Interviewer: What is the target?

Designer: Replication initiator protein A from Salinicoccus kekensis, possibly just one domain of it.

Interviewer: And the site?

Designer: A short strand and the helices around it, where the binder lays a strand and a helix of its own. All structures and binding outcomes here are computed predictions, not measurements.

Interviewer: The target sequence is MEVIILTKEYKNISNEFYLMPKLFFIDEDYKDLDSDSILLYTILLDKTMNLSETAGWVDDEGSLYVIAPVKDLQIILNCSTYKIAKIKKELVAYDLISVVRGGISEYDKIYVKQIN

The starting binder, 91 residues long and our first reference, is SKRKLKDRFFVVRRKPSSKGGKGGGKNKDPKELAAEAFEEMEEEAKSENFSPDTLEAMAEIRKAFKKNKKPKNLKDAFSFIFQFYKVFFSN

Modelled complex:
Amino acid sequence: MEVIILTKEYKNISNEFYLMPKLFFIDEDYKDLDSDSILLYTILLDKTMNLSETAGWVDDEGSLYVIAPVKDLQIILNCSTYKIAKIKKELVAYDLISVVRGGISEYDKIYVKQIN
Amino acid sequence: SKRKLKDRFFVVRRKPSSKGGKGGGKNKDPKELAAEAFEEMEEEAKSENFSPDTLEAMAEIRKAFKKNKKPKNLKDAFSFIFQFYKVFFSN
């Protein structure tokens, strides 16, 4: 799957709405996807659409990424760091995100993959 | 425009309606987020003539939302919304 590409349609809608893929609820391939993973994907998509450009989170190839410190995710998901790591691994296994390790003193970059 | 994304995504409004005039800049609290999602999905289910069993199951989730669980954060709100969507797509 490709990394997300922001269109005018996405930008206009995402300013007011969270966007949660219907596919997670109708496609057999996603039947075992944990609800916390669906929520994290939805939050990361929202950040990609509403924050990444203004924060300067664009790589050298023009792809948007998200910086989401584990501390912030713990608050949103109300769970432990261990659970956050498990959720991220699940999303990577489903090819819904990819994570590029940051260098020394740098956060990881999270790329949200476009579905459908 | 909006129809194409709505065909692929559930849209959950995260900011107060501009018709209200004063809520700009703040996100809805979790109770409002879930309540509006329920209302939208119930209206759609009625307009699509969903079965009485499905409509009843949706009503039970709404009752549980009002009676026993107040979402305190975004996760709680989406937990109720996910239950609702699962029933909706079981029709």
């Amino acid at each position: 799957m490709e990394v997300i590409i922001l269109t005018k349609e996405y930008k206009n809608i995402s300013n007011e709405f969270y966007l949660m893929p219907k596919l997670f609820f109708i496609d057999e391939d996603y039947k075992d996807l944990d609800s916390d993973s669906i929520l994290l994907y939805t939050i990361l998509l929202d950040k990609t659409m509403n924050l990444s450009e203004t924060a300067g989170w664009v790589d050298d190839e023009g792809s948007l990424y998200v910086i989401a410190p584990v501390k912030d995710l713990q608050i949103i998901l109300n769970c432990s760091t261990y659970k956050i790591a498990k959720i991220k691994k699940e999303l990577v296994a489903y090819d819904l995100i990819s994570v590029v390790r940051g260098g020394i003193s740098e956060y990881d970059k999270i790329y949200v993959k476009q579905i459908n | 425009s909006k129809r194409k994304l709505k065909d692929r995504f559930f849209v959950v409004r995260r900011k107060p309606s501009s018709k209200g005039g004063k809520g700009g800049g703040k996100n809805k609290d979790p109770k409002e987020l879930a309540a509006e999602a329920f209302e939208e999905m119930e209206e759609e289910a009625k307009s699509e003539n969903f079965s009485p069993d499905t409509l009843e199951a949706m009503a039970e989730i709404r009752k549980a939302f009002k009676k026993n669980k107040k979402p305190k954060n975004l996760k709680d709100a989406f937990s109720f919304i996910f239950q609702f969507y699962k029933v909706f797509f079981s029709n």

Step one is F9R, I81E and F89W. Binder F9 rests on target Y10, L19, M20 and P21, I81 grazes target M20, and F89 meets target I26. Is predicted binding better, worse or the same?

Designer: Far worse, with no reliable pose. Two charges replace hydrophobic side chains, which is probably costly, but no single edit can be blamed.

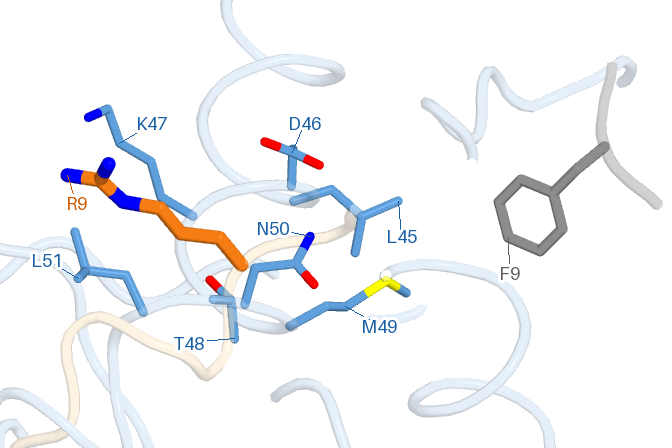
F9R overlaid on the earlier pose near target L45 to L51, with old side chains gray, new ones orange and target residues blue. In every panel, a dashed line is a polar contact in that particular model; the description keeps to bonds found in a majority of the models.

Interviewer: Next, F9E, R14N and F82Q. Besides F9's contacts, binder R14 forms a salt bridge with target D46, and F82 lies against target M20, F25, S35, I38 and L39. Would you expect a looser hold?

Designer: Yes, far looser, and the model cannot place the binder confidently. Losing two aromatic rings and a charge pair together may be too much.

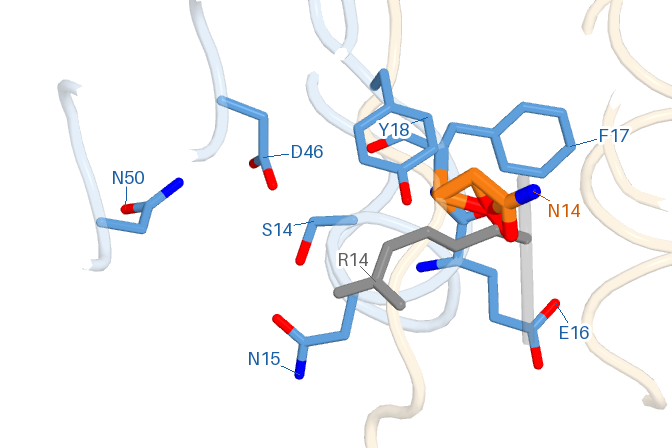
R14N with target E16, F17, Y18 and D46.

Interviewer: Do V11L, V12K and I81N strengthen binding? Binder V11 touches target F17 and L19, V12 pairs its backbone with target Y18, and I81 brushes target M20.

Designer: No, predicted binding gets much weaker, again without a dependable pose. Polar residues at 12 and 81 might disturb the binder's own packing.

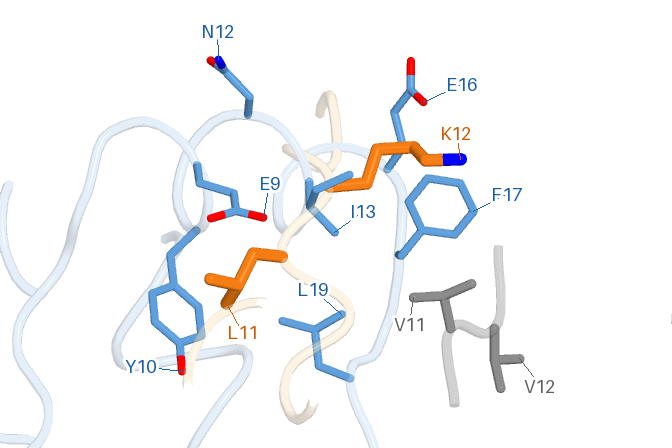
V11L and V12K overlaid on the earlier pose, with target I13, F17 and L19.

Interviewer: Does I81G alone, replacing that light touch on target M20, outperform the reference?

Designer: No, it is predicted to underperform. Glycine makes no lasting contact, the pose moves, and despite some new contacts, binder L33 and L74 leave target Y18. I81 may support the binder's helix, which glycine tends to destabilize.

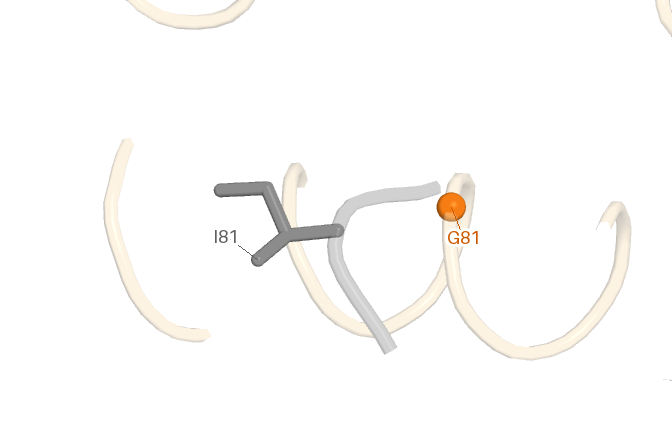
I81G, with the old binder overlaid on the new pose and no target residue near enough to draw.

Interviewer: Suppose we introduce K75G and F82E. Binder K75 pairs with the charge of target D36 and touches L39 and L77, while F82 covers the patch around target I38. What happens?

Designer: Predicted binding decreases sharply, and no convincing pose emerges. Plausibly both removing the salt bridge and putting an acid against a greasy patch hurt.

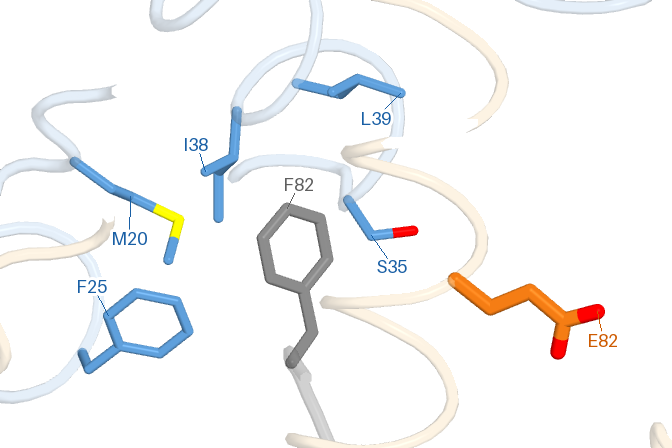
F82E overlaid on the earlier pose, with target M20, F25, I38 and L39.

Interviewer: Do F10V and K75R make a better or worse binder? Binder F10 bonds to target M20's backbone and contacts M20, K22 and F25, and K75 has its bridge to target D36.

Designer: A better binder in the prediction, so this becomes the reference. V10 keeps the backbone bond. R75 keeps the bridge and hydrogen-bonds to target N78's backbone, though it nears the like-charged target K83. Valine suits strands and arginine offers more hydrogen-bond donors, so either could help.

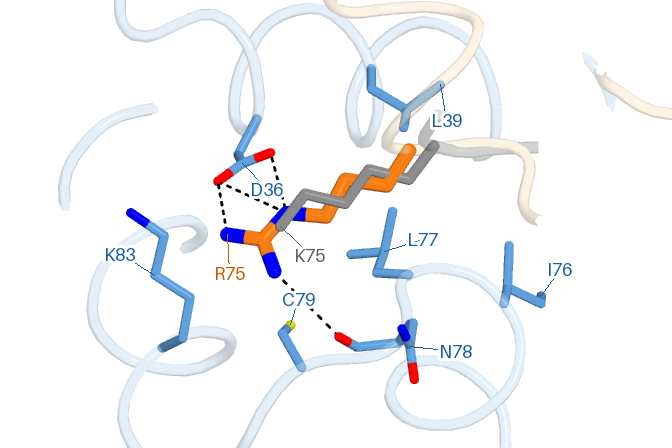
K75R with target D36, L39, L77, N78 and K83.

Interviewer: Now F82I, where the ring touches target M20, F25, S35, I38 and L39. Better, worse or the same?

Designer: Better, as modelled, and it is carried forward. I82 keeps target M20, S35 and I38 but gives up F25 and L39. A smaller hydrophobic side chain may let the helix sit more comfortably.

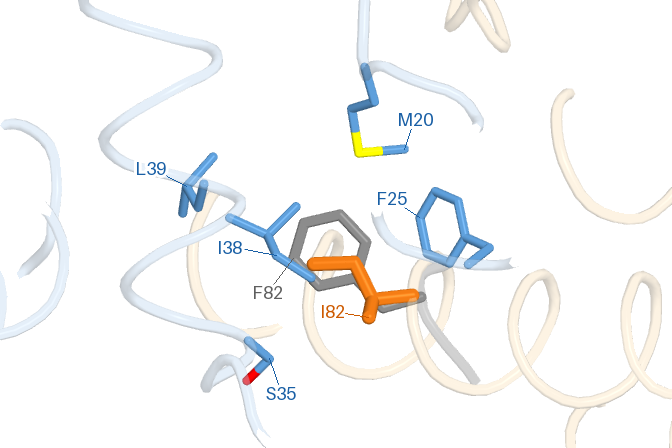
F82I with target M20, F25, S35, I38 and L39.

Interviewer: Would K2R, R8A and I81Q loosen the hold? Binder K2 now has no stable contact, R8 hydrogen-bonds to target Y10 and the backbone of K22, and I81 skims target M20.

Designer: Yes, the predicted hold loosens greatly. A8 keeps only the backbone bond, and R2 and Q81 make no steady contact. Losing the bond to target Y10 or the support of I81 could explain it.

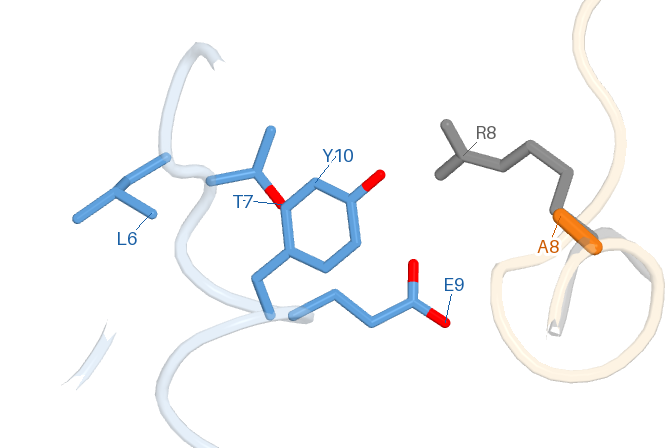
R8A with target L6, T7, E9 and Y10.

Interviewer: Binder V12 pairs with target Y18 through its backbone. Does V12I strengthen binding?

Designer: No, predicted binding stays about the same, so the reference stands. The pairing survives, though a few contacts elsewhere slip. Both side chains are branched and suit a strand, which probably explains the tolerance.

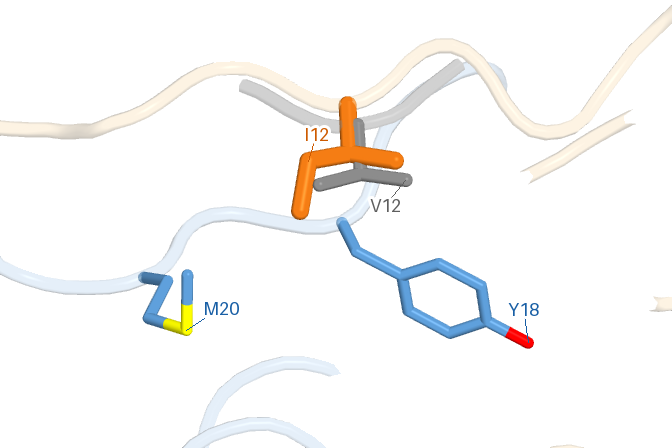
V12I with target Y18 and M20.

Interviewer: Binder F9 now touches target L45 as well as Y10 and L19 through P21. Does F9P outperform the reference?

Designer: No, it underperforms badly in the model. P9 holds no steady contact, the binder shifts, and its L5 and R8 lose target Y10. Proline removes the ring and likely distorts the strand.

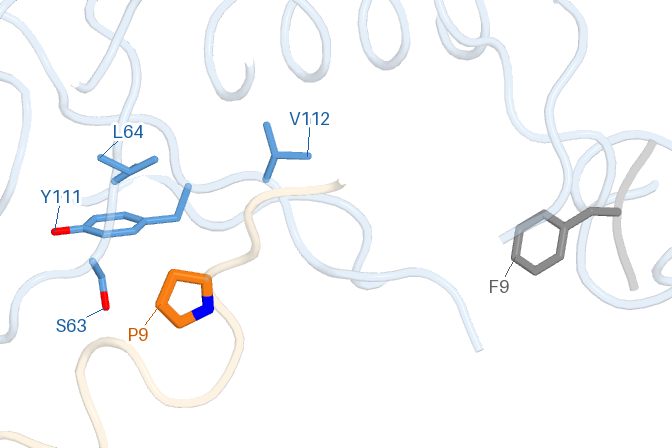
F9P, with the old binder overlaid on the new pose, near target S63, L64, Y111 and V112.

Interviewer: What happens with K15R, I82K and F89Y? Binder K15 grazes target N15 and E16, I82 sits on target M20, S35 and I38, and F89 on target K22, F25 and I26.

Designer: Computed binding falls steeply, with no trustworthy pose. I suspect the charge at 82, since glutamine and glutamate there also accompany large losses, but none appears alone.

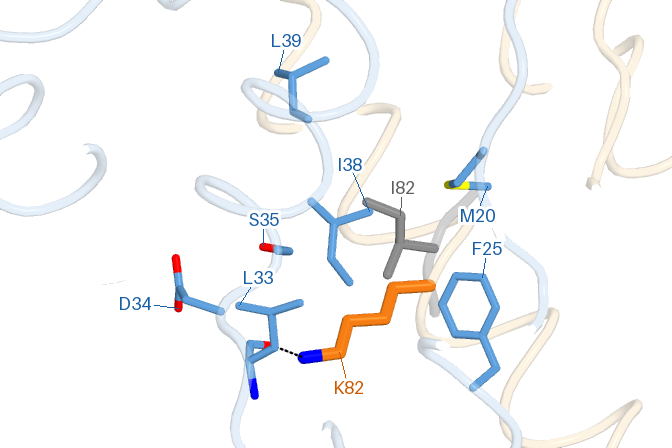
I82K with target M20, F25, S35 and I38.

Interviewer: Binder R13 forms a salt bridge with target E16 and leans on F17, while K15 just reaches target N15 and E16. Do R13P and K15E give a better or worse binder?

Designer: A far worse one, by prediction. P13 only skims the target's strand, and E15 makes no lasting contact. The bridge is gone, and the new acid may repel target E16.

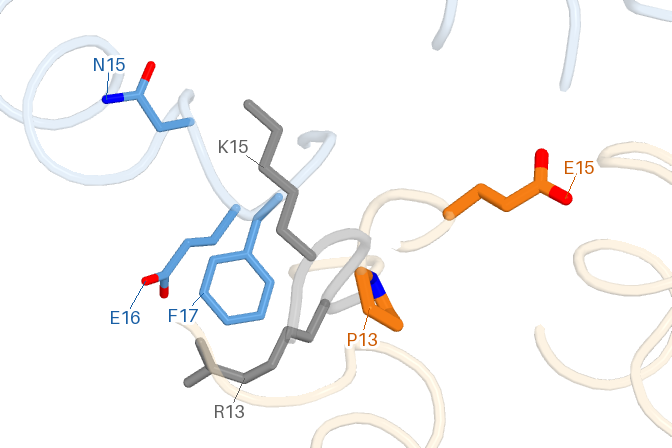
R13P and K15E with target N15, E16 and F17.

Interviewer: Consider K2I, F9S and R75I. Binder K2 is free, F9 fills the patch around target L19, and R75 bridges to target D36. Better, worse or the same?

Designer: Far worse in the model, with a shifted pose. I2 stays free, S9 touches only target L19, and I75 lies on target Y18, I43 and I76. Probably two anchors go at once.

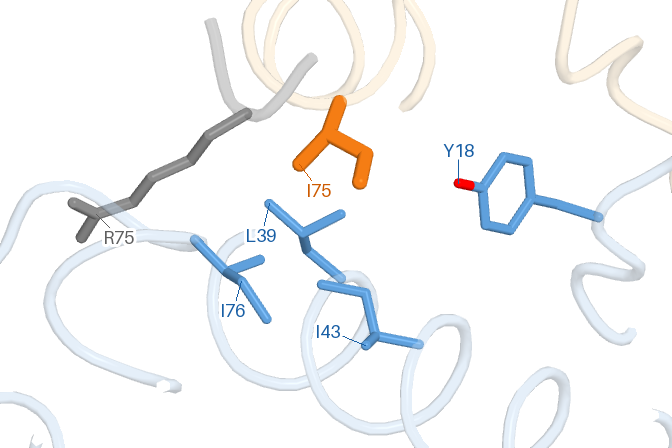
R75I, with the old binder overlaid on the new pose, near target Y18, L39, I43 and I76.

Interviewer: Binder V10 bonds to target M20's backbone and touches M20 and K22. Would V10L loosen the hold?

Designer: No, the predicted hold is about unchanged, and valine stays. L10 keeps the backbone bond and trades packing against target M20 for F25, apparently an even exchange.

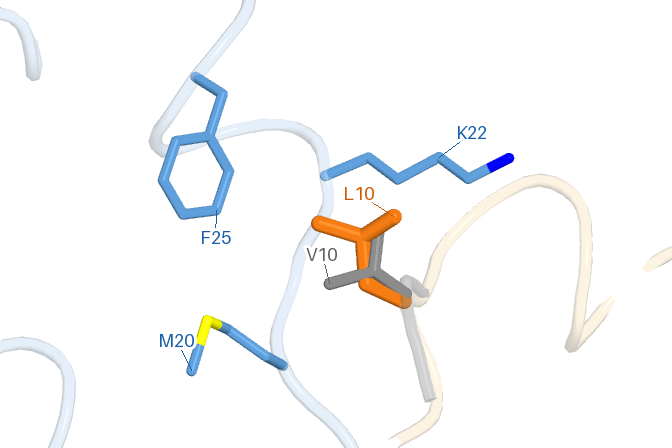
V10L with target M20, K22 and F25.

Interviewer: Do D7Y, F9I and K86S strengthen binding? Binder D7 brushes target K22, F9 spans target Y10 to L45, and K86 rests on target F25.

Designer: No, modelled binding gets much weaker. Y7 still only brushes target K22, I9 keeps most of the ring's partners but misses target L45, and S86 hardly reaches target F25. Hydrophobicity alone may not suffice at 9, though the other edits cloud that.

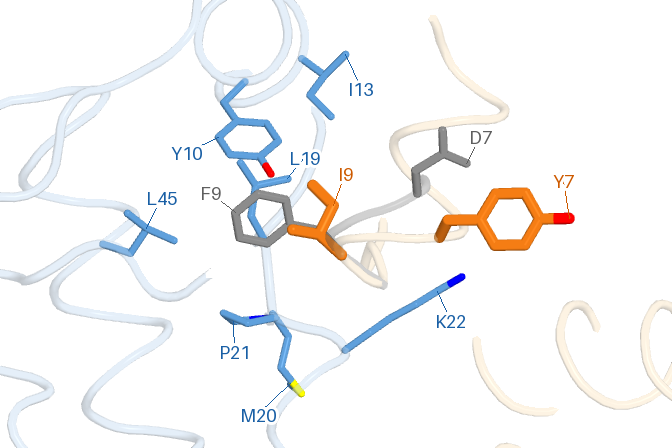
F9I and D7Y with target Y10, L19, P21, K22 and L45.

Interviewer: Does the K4E, R8K and L74F variant outperform the reference? Binder K4 grazes target E9, R8 bonds to target Y10 and K22, and L74 touches target Y18 and L39.

Designer: No, it is predicted to fall far short. F74 keeps both partners, E4 makes no steady contact, and K8 loses the bond to target Y10. Alanine loses that bond too, so arginine specifically may matter.

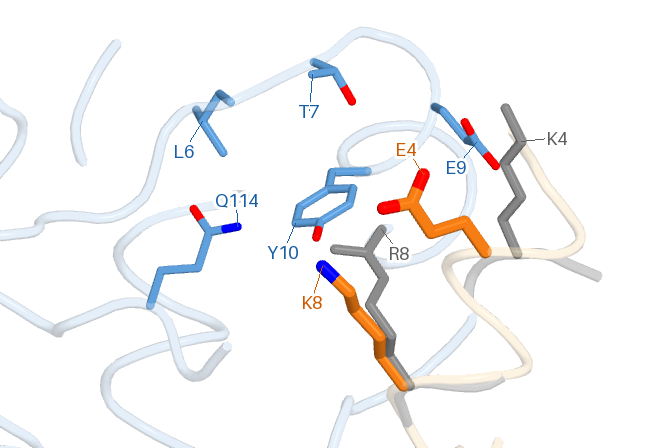
R8K and K4E with target E9, Y10 and Q114.

Interviewer: What happens with F9Y, N73S and F78W? Binder F9 occupies its patch around target L19, N73 touches target N78, and F78 covers target Y18, M20 and L39.

Designer: Predicted binding stays put, as does the reference. Y9 keeps all the ring's contacts, W78 adds target T42, and S73 nearly loses target N78. Aromatic swaps seem tolerated, although gains and losses could cancel.

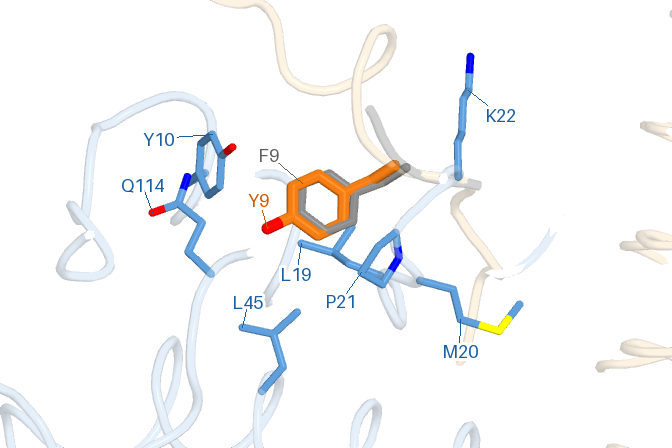
F9Y with target Y10, L19, M20, P21 and L45.

Interviewer: Binder S1 and K2 have no stable contacts, and L74 nestles against target Y18 and L39. Do S1T, K2R and L74Y make a better or worse binder?

Designer: A worse binder, as computed. T1 and R2 remain free, while Y74 only grazes leucine's partners. Tyrosine may fit poorly there, though it isn't isolated.

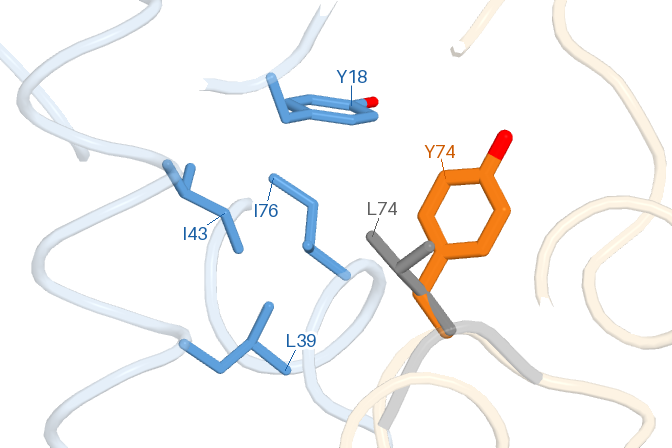
L74Y with target Y18, L39, I43 and I76.

Interviewer: Take V12I, R14H and F89A. Binder V12 pairs with target Y18, R14 contacts target E16 through Y18 and bridges to D46, and F89 touches target K22, F25 and I26. Better, worse or the same?

Designer: Better by prediction, making it the new reference. I12 keeps its pairing, H14 hydrogen-bonds to target D46 and adds packing against E16, and A89 lets go. Binder K15 gains a backbone bond to target E16, which may extend the strand pairing. V12I alone is neutral, so the gain probably involves R14H, F89A or both.

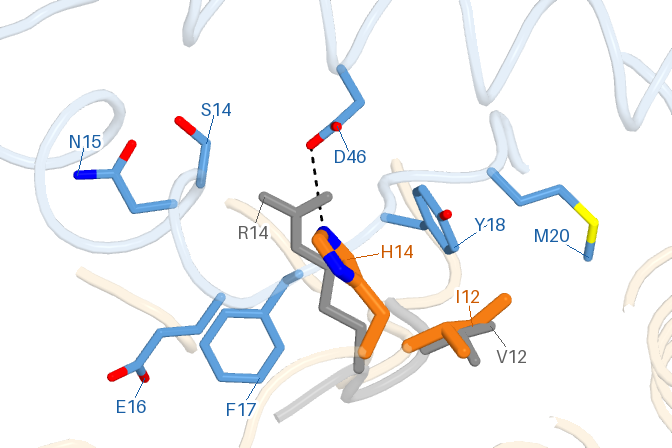
R14H and V12I with target E16, F17, Y18 and D46.

Interviewer: Which design is best overall?

Designer: That one, carrying F10V, V12I, R14H, K75R, F82I and F89A. Its modelled interface is confident, and it is predicted to bind far better than the start.

Its sequence is SKRKLKDRFVVIRHKPSSKGGKGGGKNKDPKELAAEAFEEMEEEAKSENFSPDTLEAMAEIRKAFKKNKKPKNLRDAFSFIIQFYKVFASN

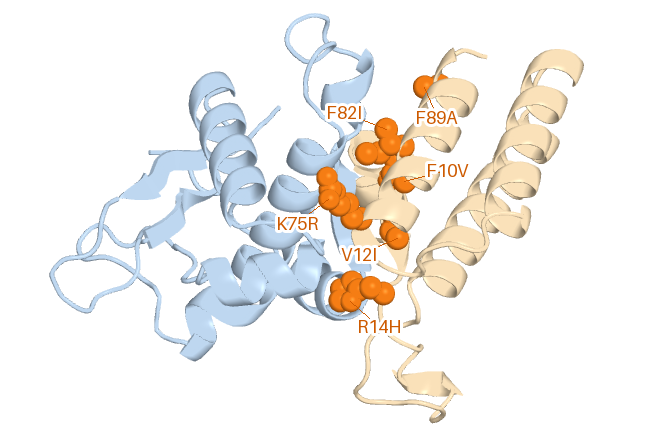
The final complex, with the target pale blue, the binder pale orange and changed side chains as orange spheres.

Interviewer: So what does this target want?

Designer: The predictions favor a binder strand paired with target E16 through K22. Along it, they favor arginine at 8 for target Y10, an aromatic ring at 9, modest hydrophobic residues at 10 through 12, arginine at 13 for target E16, and a partner for target D46 at 14, such as histidine.

On the binder's helix, they favor leucine at 74, a positive charge at 75 for target D36, an aromatic at 78, and isoleucine at 81 and 82, while the ring at 89 looks dispensable. They disfavor proline in the strand, glycine at 81, and polar or charged residues at 9, 81 and 82, though much of that evidence comes from combined edits.